# Swapping nanobody residues against a DUF1488 protein

The target is a DUF1488 domain-containing protein from Alphaproteobacteria, possibly just one domain of it.

Target sequence: METGTGAAGTGDGQPVWRQDIEALAFRPPGHDGRCAVHRLAFRTLIGGGQPPAAAECLAYFRLHRPAFERAAADKIARRGLPPDASLHLTSRDVGRAMTAEATDTGTAGAGAGRRVN

Its site is largely helical, mixing hydrophobic residues such as Leu45, Ile46, Tyr60, Leu63 and Met98 with charged Arg39, Glu56 and Arg62. The binder is a nanobody with three binding loops, CDR1 to CDR3, numbered sequentially along its chain.

Starting nanobody: QVQLQESGGGLVQAGGSLRLSCTYSGQISGNALLGWFRQAPGKERETVATIQGRRQSTQYADAVKGRFTISRDNAKDTVYLEMNSLKPEDTAVYYCASVSPLRGPRVEFNWGQGTQVTVSS

This is the structural model for those sequences.
């Protein structure tokens, strides 16, 4: 029997595709404003030649949701955004967060290579 | 390299039920997302339901919650979509897909060919 509570459940709404702005929108945990990620940012992250469909963007978001949430939290903090401010994430914001998520979860990468420069 | 094939589509009256099946071949990552997506004429493809990971976590579009159920049978390499209380608005081509993480931010999308579901009023 598990005793875990829903404390980690932040009450985030489902991500929504906003066709009017060509972007996925979500509410970062603990933030009142909306965070948007444009279709072209997903294209860069996925690495395909064609802009991904909304469904592909949503699927990618769900697969990597912790990285998107971390990217938003980091950007909010970095820019000192008020709690109700809207924001956008770039592919670089998300990519940076993906590296940080992999480090914090202790994911054992194949490479133990040392960074230079 | 994952190949997916849908079956079970057809014509059904509103209020009816259908079960879609998607068989897949090739290696599927344990962290992969599998799902059903649909595209109605003149509309962009949309997510219907997904199932992800070893815990088989599920997500549903608001429009289908309570009516559709996604499930996975690993012994048969099959993902299912049970569709109940069908509405004319559910008419679409339904696609099965897998989304597998690669290195870094990259992913691999694999799509089936689609199966038509038509719900008559």
């Amino acid at each position: 029997m598990e005793t875990g509570t829903g404390a980690a459940g932040t009450g985030d709404g489902q991500p929504v595709w906003r066709q009017d702005i060509e972007a996925l929108a979500f509410r970062p945990p603990g933030h009142d404003g909306r965070c948007a990620v444009h279709r072209l940012a997903f294209r860069t992250l996925i690495g395909g030649g064609q802009p991904p469909a909304a469904a592909e963007c949503l699927a990618y978001f769900r697969l990597h949701r912790p990285a998107f949430e971390r990217a938003a939290a980091d950007k909010i903090a970095r820019r000192g955004l008020p709690p109700d401010a809207s924001l956008h994430l770039t592919s670089r914001d998300v990519g940076r967060a993906m590296t940080a998520e992999a480090t914090d979860t202790g994911t054992a990468g194949a490479g133990a290579g040392r960074r230079v420069n | 390299q994952v190949q997916l094939q849908e079956s079970g589509g057809g014509l059904v009256q509103a209020g009816g039920s259908l079960r879609l099946s998607c068989t897949y071949s090739g290696q599927i990552s344990g962290n992969a997302l599998l799902g059903w997506f649909r595209q109605a004429p003149g509309k962009e493809r949309e997510t219907v339901a997904t199932i992800q990971g070893r815990r088989q976590s599920t997500q549903y579009a608001d429009a289908v919650k309570g009516r559709f159920t996604i499930s996975r049978d690993n012994a048969k390499d099959t993902v299912y979509l049970e569709m109940n209380s069908l509405k004319p608005e559910d008419t679409a081509v339904y696609y099965c897909a897998s989304v597998s993480p690669l290195r870094g931010p990259r992913v691999e999308f694999n799509w089936g060919q689609g199966t038509q579901v038509t719900v008559s009023s």

All structures and binding changes here are computed, not measured. Each design makes swaps in the parent sequence, the best nanobody so far, and is compared with it.

## Leucine in place of Pro101

Pro101, in CDR3, rests against the target's Leu63. What does a longer hydrophobic side chain do here?

Prediction: The modelled interaction is about the same, and the parent sequence stays. Leucine reaches target Leu63 and His64, but binder Val107 loses target Ile46, and binder Trp111 loses its hydrogen bond to target Glu56. Gains and losses may cancel.

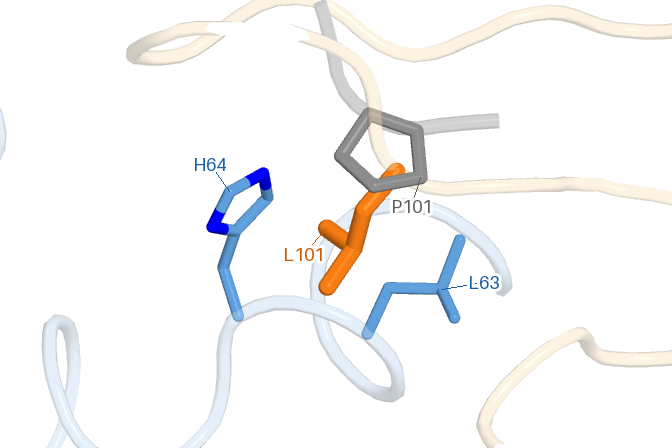
Leucine in place of Pro101 beside Leu63 and His64, with the old side chain gray, the new one orange and target residues blue. Each close-up shows one of several predicted models, with close polar atoms joined by dashes; only those that persist from model to model count as bonds in the text.

## Glutamine in place of Gly104, arginine in place of Glu108

Neither CDR3 residue has a steady target contact. Can swapping them matter?

Prediction: The pair is predicted to stabilize the complex and joins the parent sequence. Gln104 lies against target Met98, while Arg108 makes no lasting contact. Binder Leu33 gains target Arg62 and Leu63, and binder Gln52 hydrogen-bonds to the backbone of Leu63. Giving position 104 a side chain may help, though neither swap is tested alone.

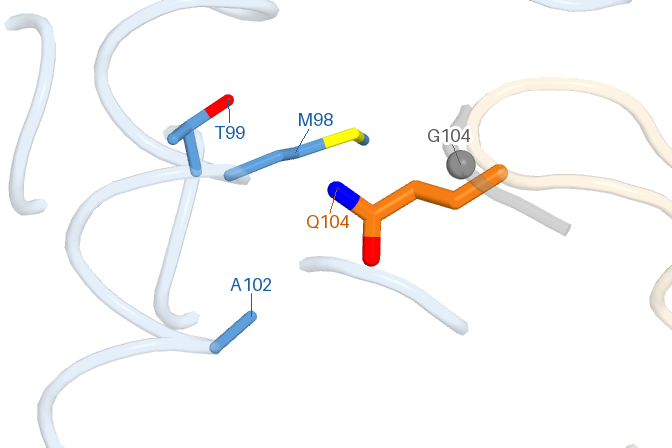
Glutamine in place of Gly104, with target Met98, Thr99 and Ala102.

## Asparagine in place of Gln52, tryptophan in place of Arg106

Gln52, in CDR2, touches target Leu63 and hydrogen-bonds to its backbone. Arg106, in CDR3, lies along target Ile46 and Gly47. How do a shorter amide and a bulky ring fare?

Prediction: The modelled interaction gets far weaker, with no reliable binding arrangement, so both swaps are dropped. Asparagine may fall short of Leu63, or tryptophan may fit poorly where flexible arginine lay.

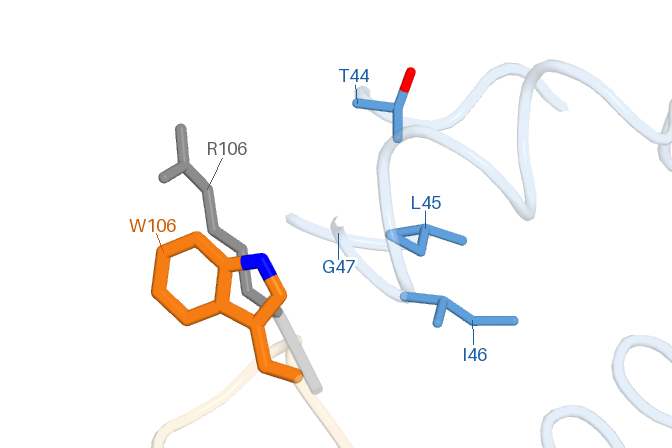
Tryptophan in place of Arg106, with target Thr44, Leu45, Ile46 and Gly47.

## Phenylalanine in place of Leu33, arginine in place of Pro105

Leu33, in CDR1, contacts target Ala59, Arg62 and Leu63. Pro105, in CDR3, sits against target Leu45 and Met98, with a backbone hydrogen bond to target Tyr60. What happens when both grow?

Prediction: These swaps are predicted to destabilize the complex severely and are discarded. The nanobody cannot be placed with confidence. Either could crowd the interface, and arginine also brings charge to a hydrophobic patch.

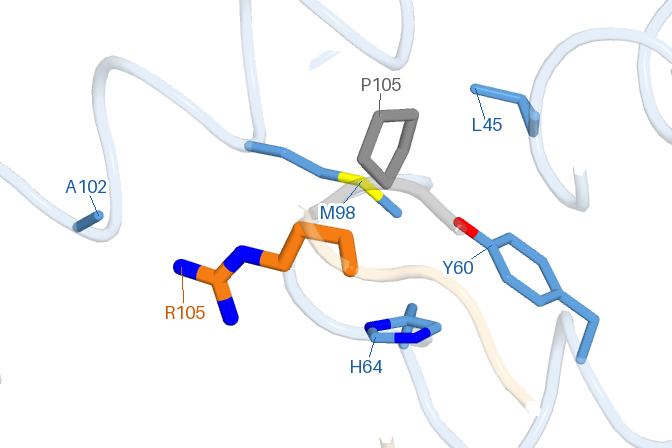
Arginine in place of Pro105, with target Leu45, Tyr60, His64, Met98 and Ala102.

## Serine in place of Thr50 and of Pro105

Thr50, in CDR2, only grazes target Arg62, while Pro105 meets target Leu45, Tyr60 and Met98. How does a small polar residue do at each?

Prediction: The modelled interaction hardly changes, so the parent sequence stands. Ser50 still grazes Arg62. Ser105 keeps proline's contacts and adds a hydrogen bond to the backbone of Leu45, suggesting that a small residue suffices there. The nanobody shifts, exchanging several contacts around target Leu63.

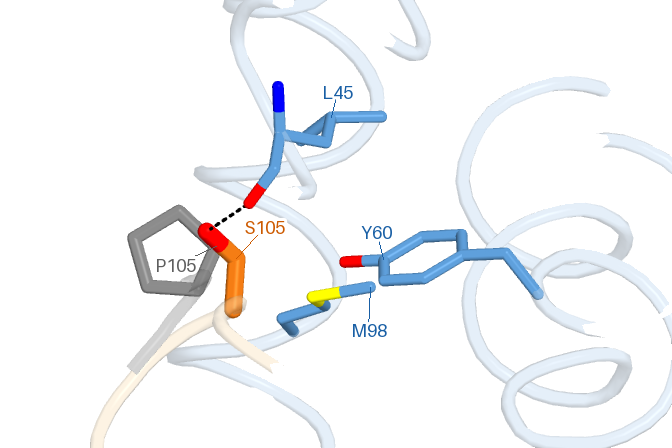
Serine in place of Pro105, with target Leu45, Tyr60 and Met98.

## Glutamate in place of Pro105, valine in place of Arg106

These neighbors cover target Leu45, Ile46, Gly47, Tyr60 and Met98. What follows from an acid and a short branched residue?

Prediction: A far weaker modelled interaction results, with no dependable placement, and neither swap is kept. Burying glutamate's charge may be costly, and valine may lack arginine's reach.

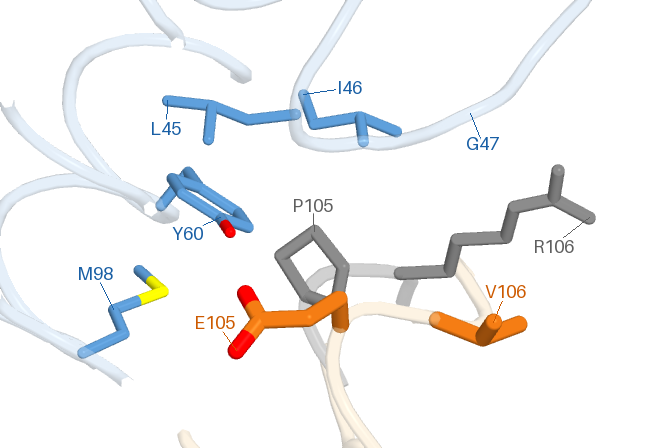
Glutamate in place of Pro105 and valine in place of Arg106, overlaid on the parent's pose, with target Leu45, Ile46, Gly47, Tyr60 and Met98.

## Valine in place of Thr50, serine in place of Phe109

Thr50 brushes target Arg62. Phe109, in CDR3, spans target Ile46, Glu56 and Ala59. What if one loses its hydroxyl and the other its ring?

Prediction: The pair is predicted to destabilize the complex greatly, leaving its geometry uncertain, and is set aside. The lost ring is the likelier cause, since serine cannot cover the same surface, but valine may contribute.

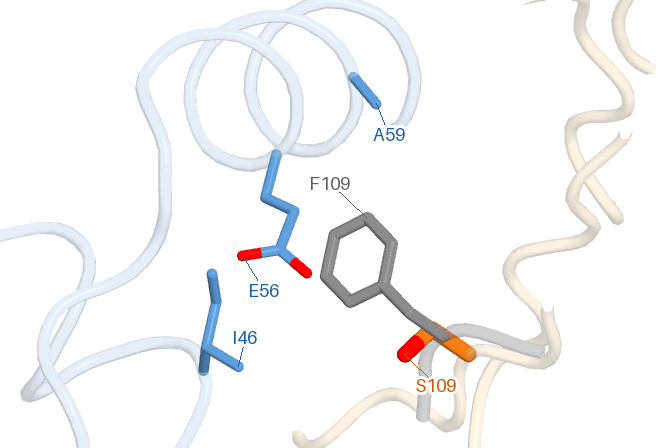
Serine in place of Phe109, overlaid on the parent's pose, with target Ile46, Glu56 and Ala59.

## Serine in place of Arg106, leucine in place of Phe109

Both residues touch target Ile46, with Arg106 also reaching target Gly47 and Phe109 reaching target Glu56 and Ala59. How do smaller side chains compare?

Prediction: The modelled interaction gets much weaker, no convincing arrangement emerges, and the parent sequence remains. Shrinking both may leave Ile46 poorly covered.

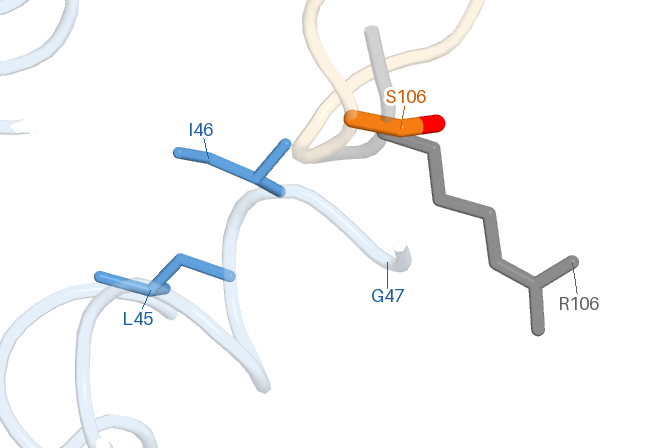
Serine in place of Arg106, with target Leu45, Ile46 and Gly47.

## Isoleucine in place of Gln52

Gln52 touches target Leu63 and hydrogen-bonds to its backbone. What does a purely hydrophobic residue do instead?

Prediction: The modelled interaction gets stronger, and Ile52 enters the parent sequence. It leans on target Arg62, which also gains a hydrogen bond from binder Ser57. Isoleucine probably suits the hydrocarbon stem of that arginine, and glutamine's hydrogen bond appears dispensable.

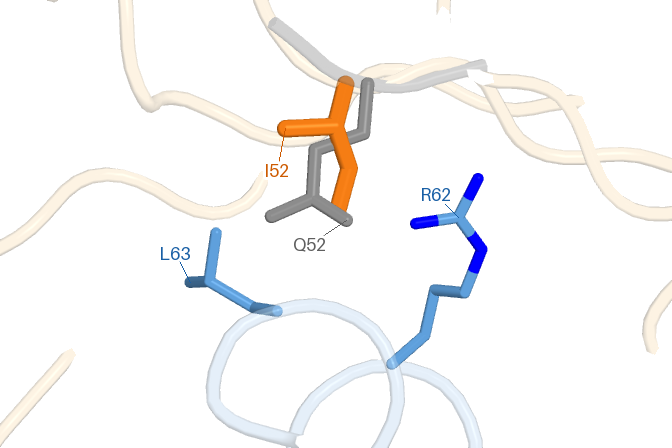
Isoleucine in place of Gln52, with target Arg62 and Leu63.

## Leucine in place of Val107

Val107, in CDR3, nestles against target Ile46 and Tyr60. What difference does one more carbon make?

Prediction: This swap alone is predicted to destabilize the complex sharply, with no trustworthy placement, so valine stays. Both residues are hydrophobic, which points to shape: leucine is longer and branches farther from the backbone.

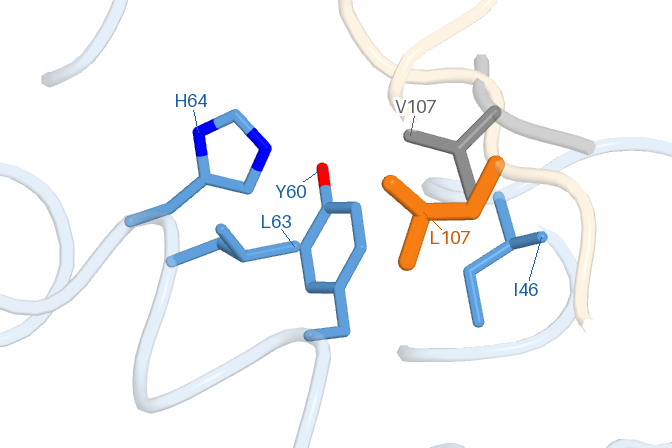
Leucine in place of Val107, with target Ile46, Tyr60, Leu63 and His64.

## Proline in place of Ala32, tyrosine in place of Thr58

Ala32, in CDR1, skims target Leu63, and Thr58, in CDR2, skims target Arg62. What do rings do at these margins?

Prediction: Together they are predicted to stabilize the complex, and both are carried forward. Pro32 settles against Leu63, while Tyr58 has no steady contact. The nanobody shifts: its Trp111 regains the hydrogen bond to target Glu56, while its Leu33 and Ser57 release Arg62. Proline may add packing and stiffen CDR1, but its share is not isolated.

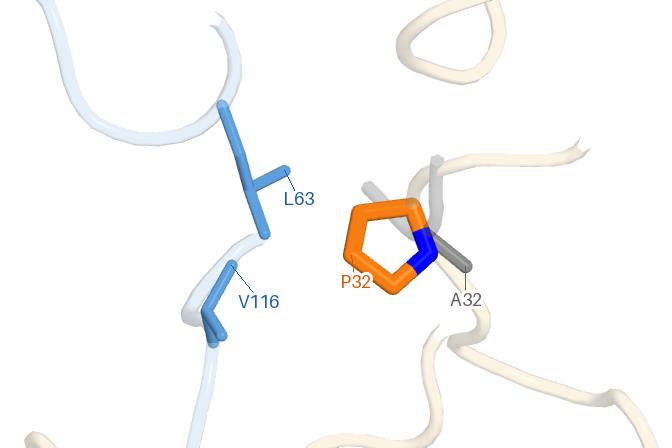
Proline in place of Ala32, with target Leu63 and Val116.

## Threonine in place of Tyr58, arginine in place of Ser100

Neither Tyr58 nor Ser100, in CDR3, steadily touches the target. What happens when the first reverts and the second gains a charge?

Prediction: The modelled interaction gets weaker, and the swaps are dropped. Neither new residue makes steady contact. Binder Leu33 and Thr50 engage target Arg62, but binder Phe109 loses target Ala59, suggesting an indirect effect.

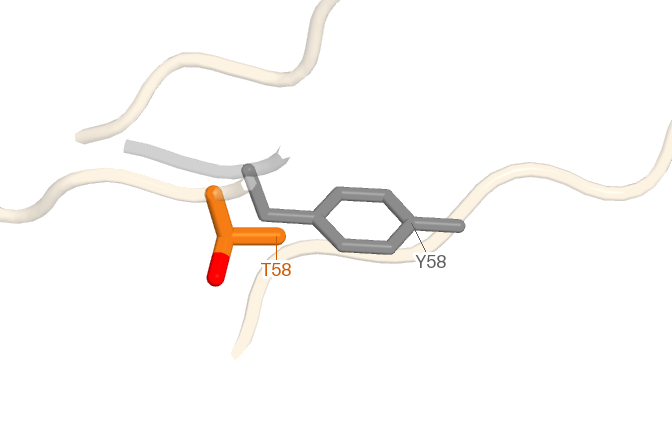
Threonine in place of Tyr58, with no target residue close enough to draw.

## Methionine in place of Leu34, arginine in place of Ser100

Leu34, in CDR1, also lacks steady target contact. How does its swap combine with arginine at position 100?

Prediction: This pair is predicted to destabilize the complex and is not kept. Both new residues stay clear of the target, yet the nanobody moves. Contacts with target Arg62 grow, while binder Phe109 leaves target Ala59 and binder Val107 loses its backbone hydrogen bond with target Ile46. Those CDR3 losses may outweigh the gains.

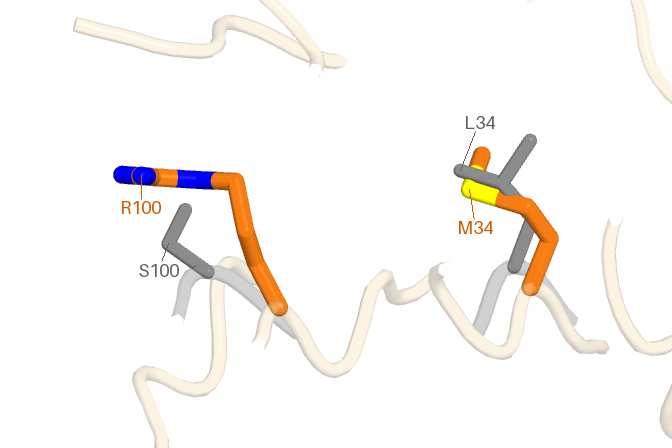
Methionine in place of Leu34 and arginine in place of Ser100, with no target residue close enough to draw.

## Arginine in place of Ser100

Ser100 has no lasting target partner. What does this swap do alone?

Prediction: The modelled interaction gets weaker, so serine stays. Arg100 finds no partner either, but the nanobody shifts toward target Arg62 and loses the same Phe109 and Val107 contacts. Arginine may disturb how CDR3 sits, which could account for both earlier pairings.

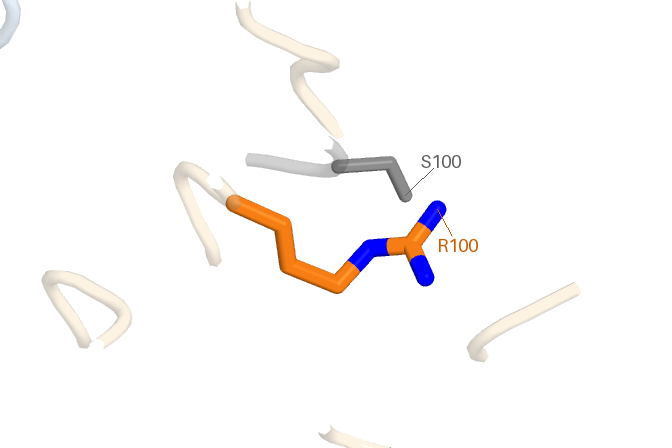
Arginine in place of Ser100, with no target residue close enough to draw.

## Threonine in place of Tyr58, glycine in place of Arg103

Neither Tyr58 nor Arg103, in CDR3, is in steady contact with the target. What comes of trimming both?

Prediction: The swaps are predicted to destabilize the complex, leaving the parent sequence unchanged. Thr58 grazes target Arg62, and Gly103 has no steady partner. The contacts do not explain this result.

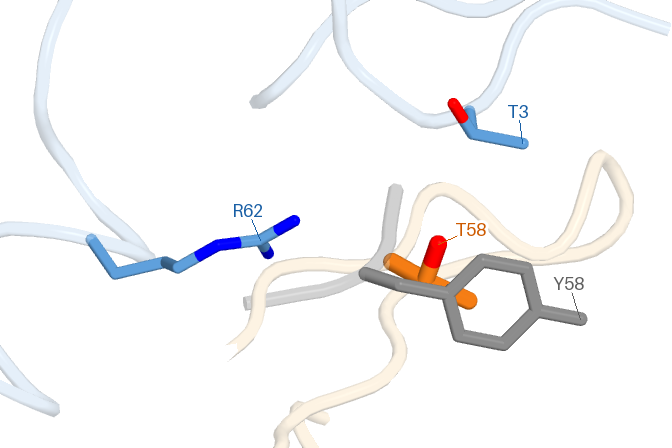
Threonine in place of Tyr58, with target Thr3 and Arg62.

## Alanine in place of Pro32, glycine in place of Arg103

Pro32 rests on target Leu63, while Arg103 has no regular partner. How does this pairing fare?

Prediction: The modelled interaction gets weaker, and neither swap is retained. Ala32 only brushes Leu63. The nanobody shifts, gaining hydrogen bonds to target Arg62 and Leu63 but losing Val107's backbone bond to target Ile46 and Phe109's contact with target Ala59. Glycine may loosen CDR3 in both designs that carry it, though it is never tested alone.

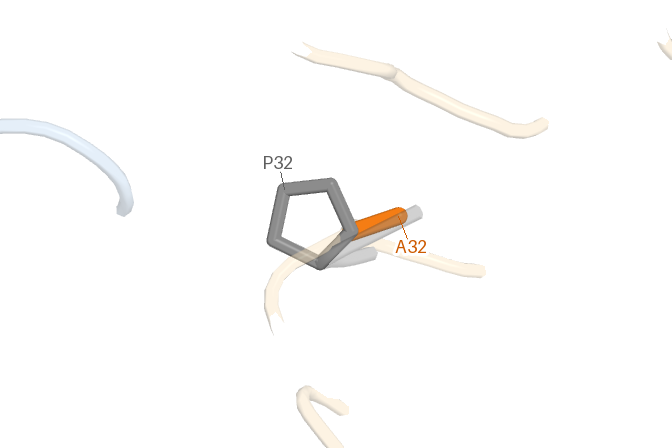
Alanine in place of Pro32, with the old binder overlaid on the new pose and no target residue close enough to draw.

## The resulting nanobody

The best design carries Pro32, Ile52, Tyr58, Gln104 and Arg108. Its modelled interaction is far stronger than the starting nanobody's, and its interface is predicted with confidence.

Final sequence: QVQLQESGGGLVQAGGSLRLSCTYSGQISGNPLLGWFRQAPGKERETVATIIGRRQSYQYADAVKGRFTISRDNAKDTVYLEMNSLKPEDTAVYYCASVSPLRQPRVRFNWGQGTQVTVSS

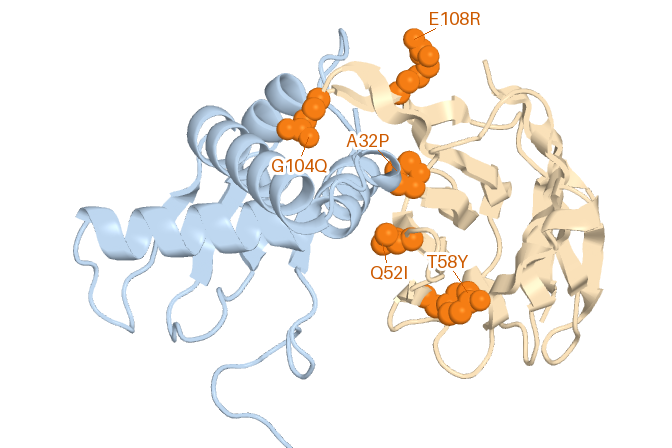
The whole final complex, with the target pale blue, the binder pale orange and side chains that differ from the start as orange spheres.

## What this target wants from a binder

The predictions favor a close-fitting CDR3. Position 105 suits a small residue, proline or serine, against target Leu45, Tyr60 and Met98, with Gln104 also meeting Met98. Long Arg106, compact Val107 and aromatic Phe109 cover target Ile46. Val107 has the clearest shape requirement, since even leucine is disfavored. Evidence for the others comes from paired swaps.

Around target Ala59, Arg62 and Leu63, the predictions favor hydrophobic side chains: Pro32, Leu33 and especially Ile52. The unvaried framework adds Phe37 against target Ala55, a salt bridge from Glu44 to target Arg39, and a hydrogen bond from Trp111 to target Glu56.

The models argue against arginine at binder position 100 and, less directly, against large charged residues at 105, replacing Arg106, shrinking Phe109 or putting glycine at 103. Extra contacts with target Arg62 are not predicted to pay when CDR3 loses part of its hold on target Ile46 or Ala59.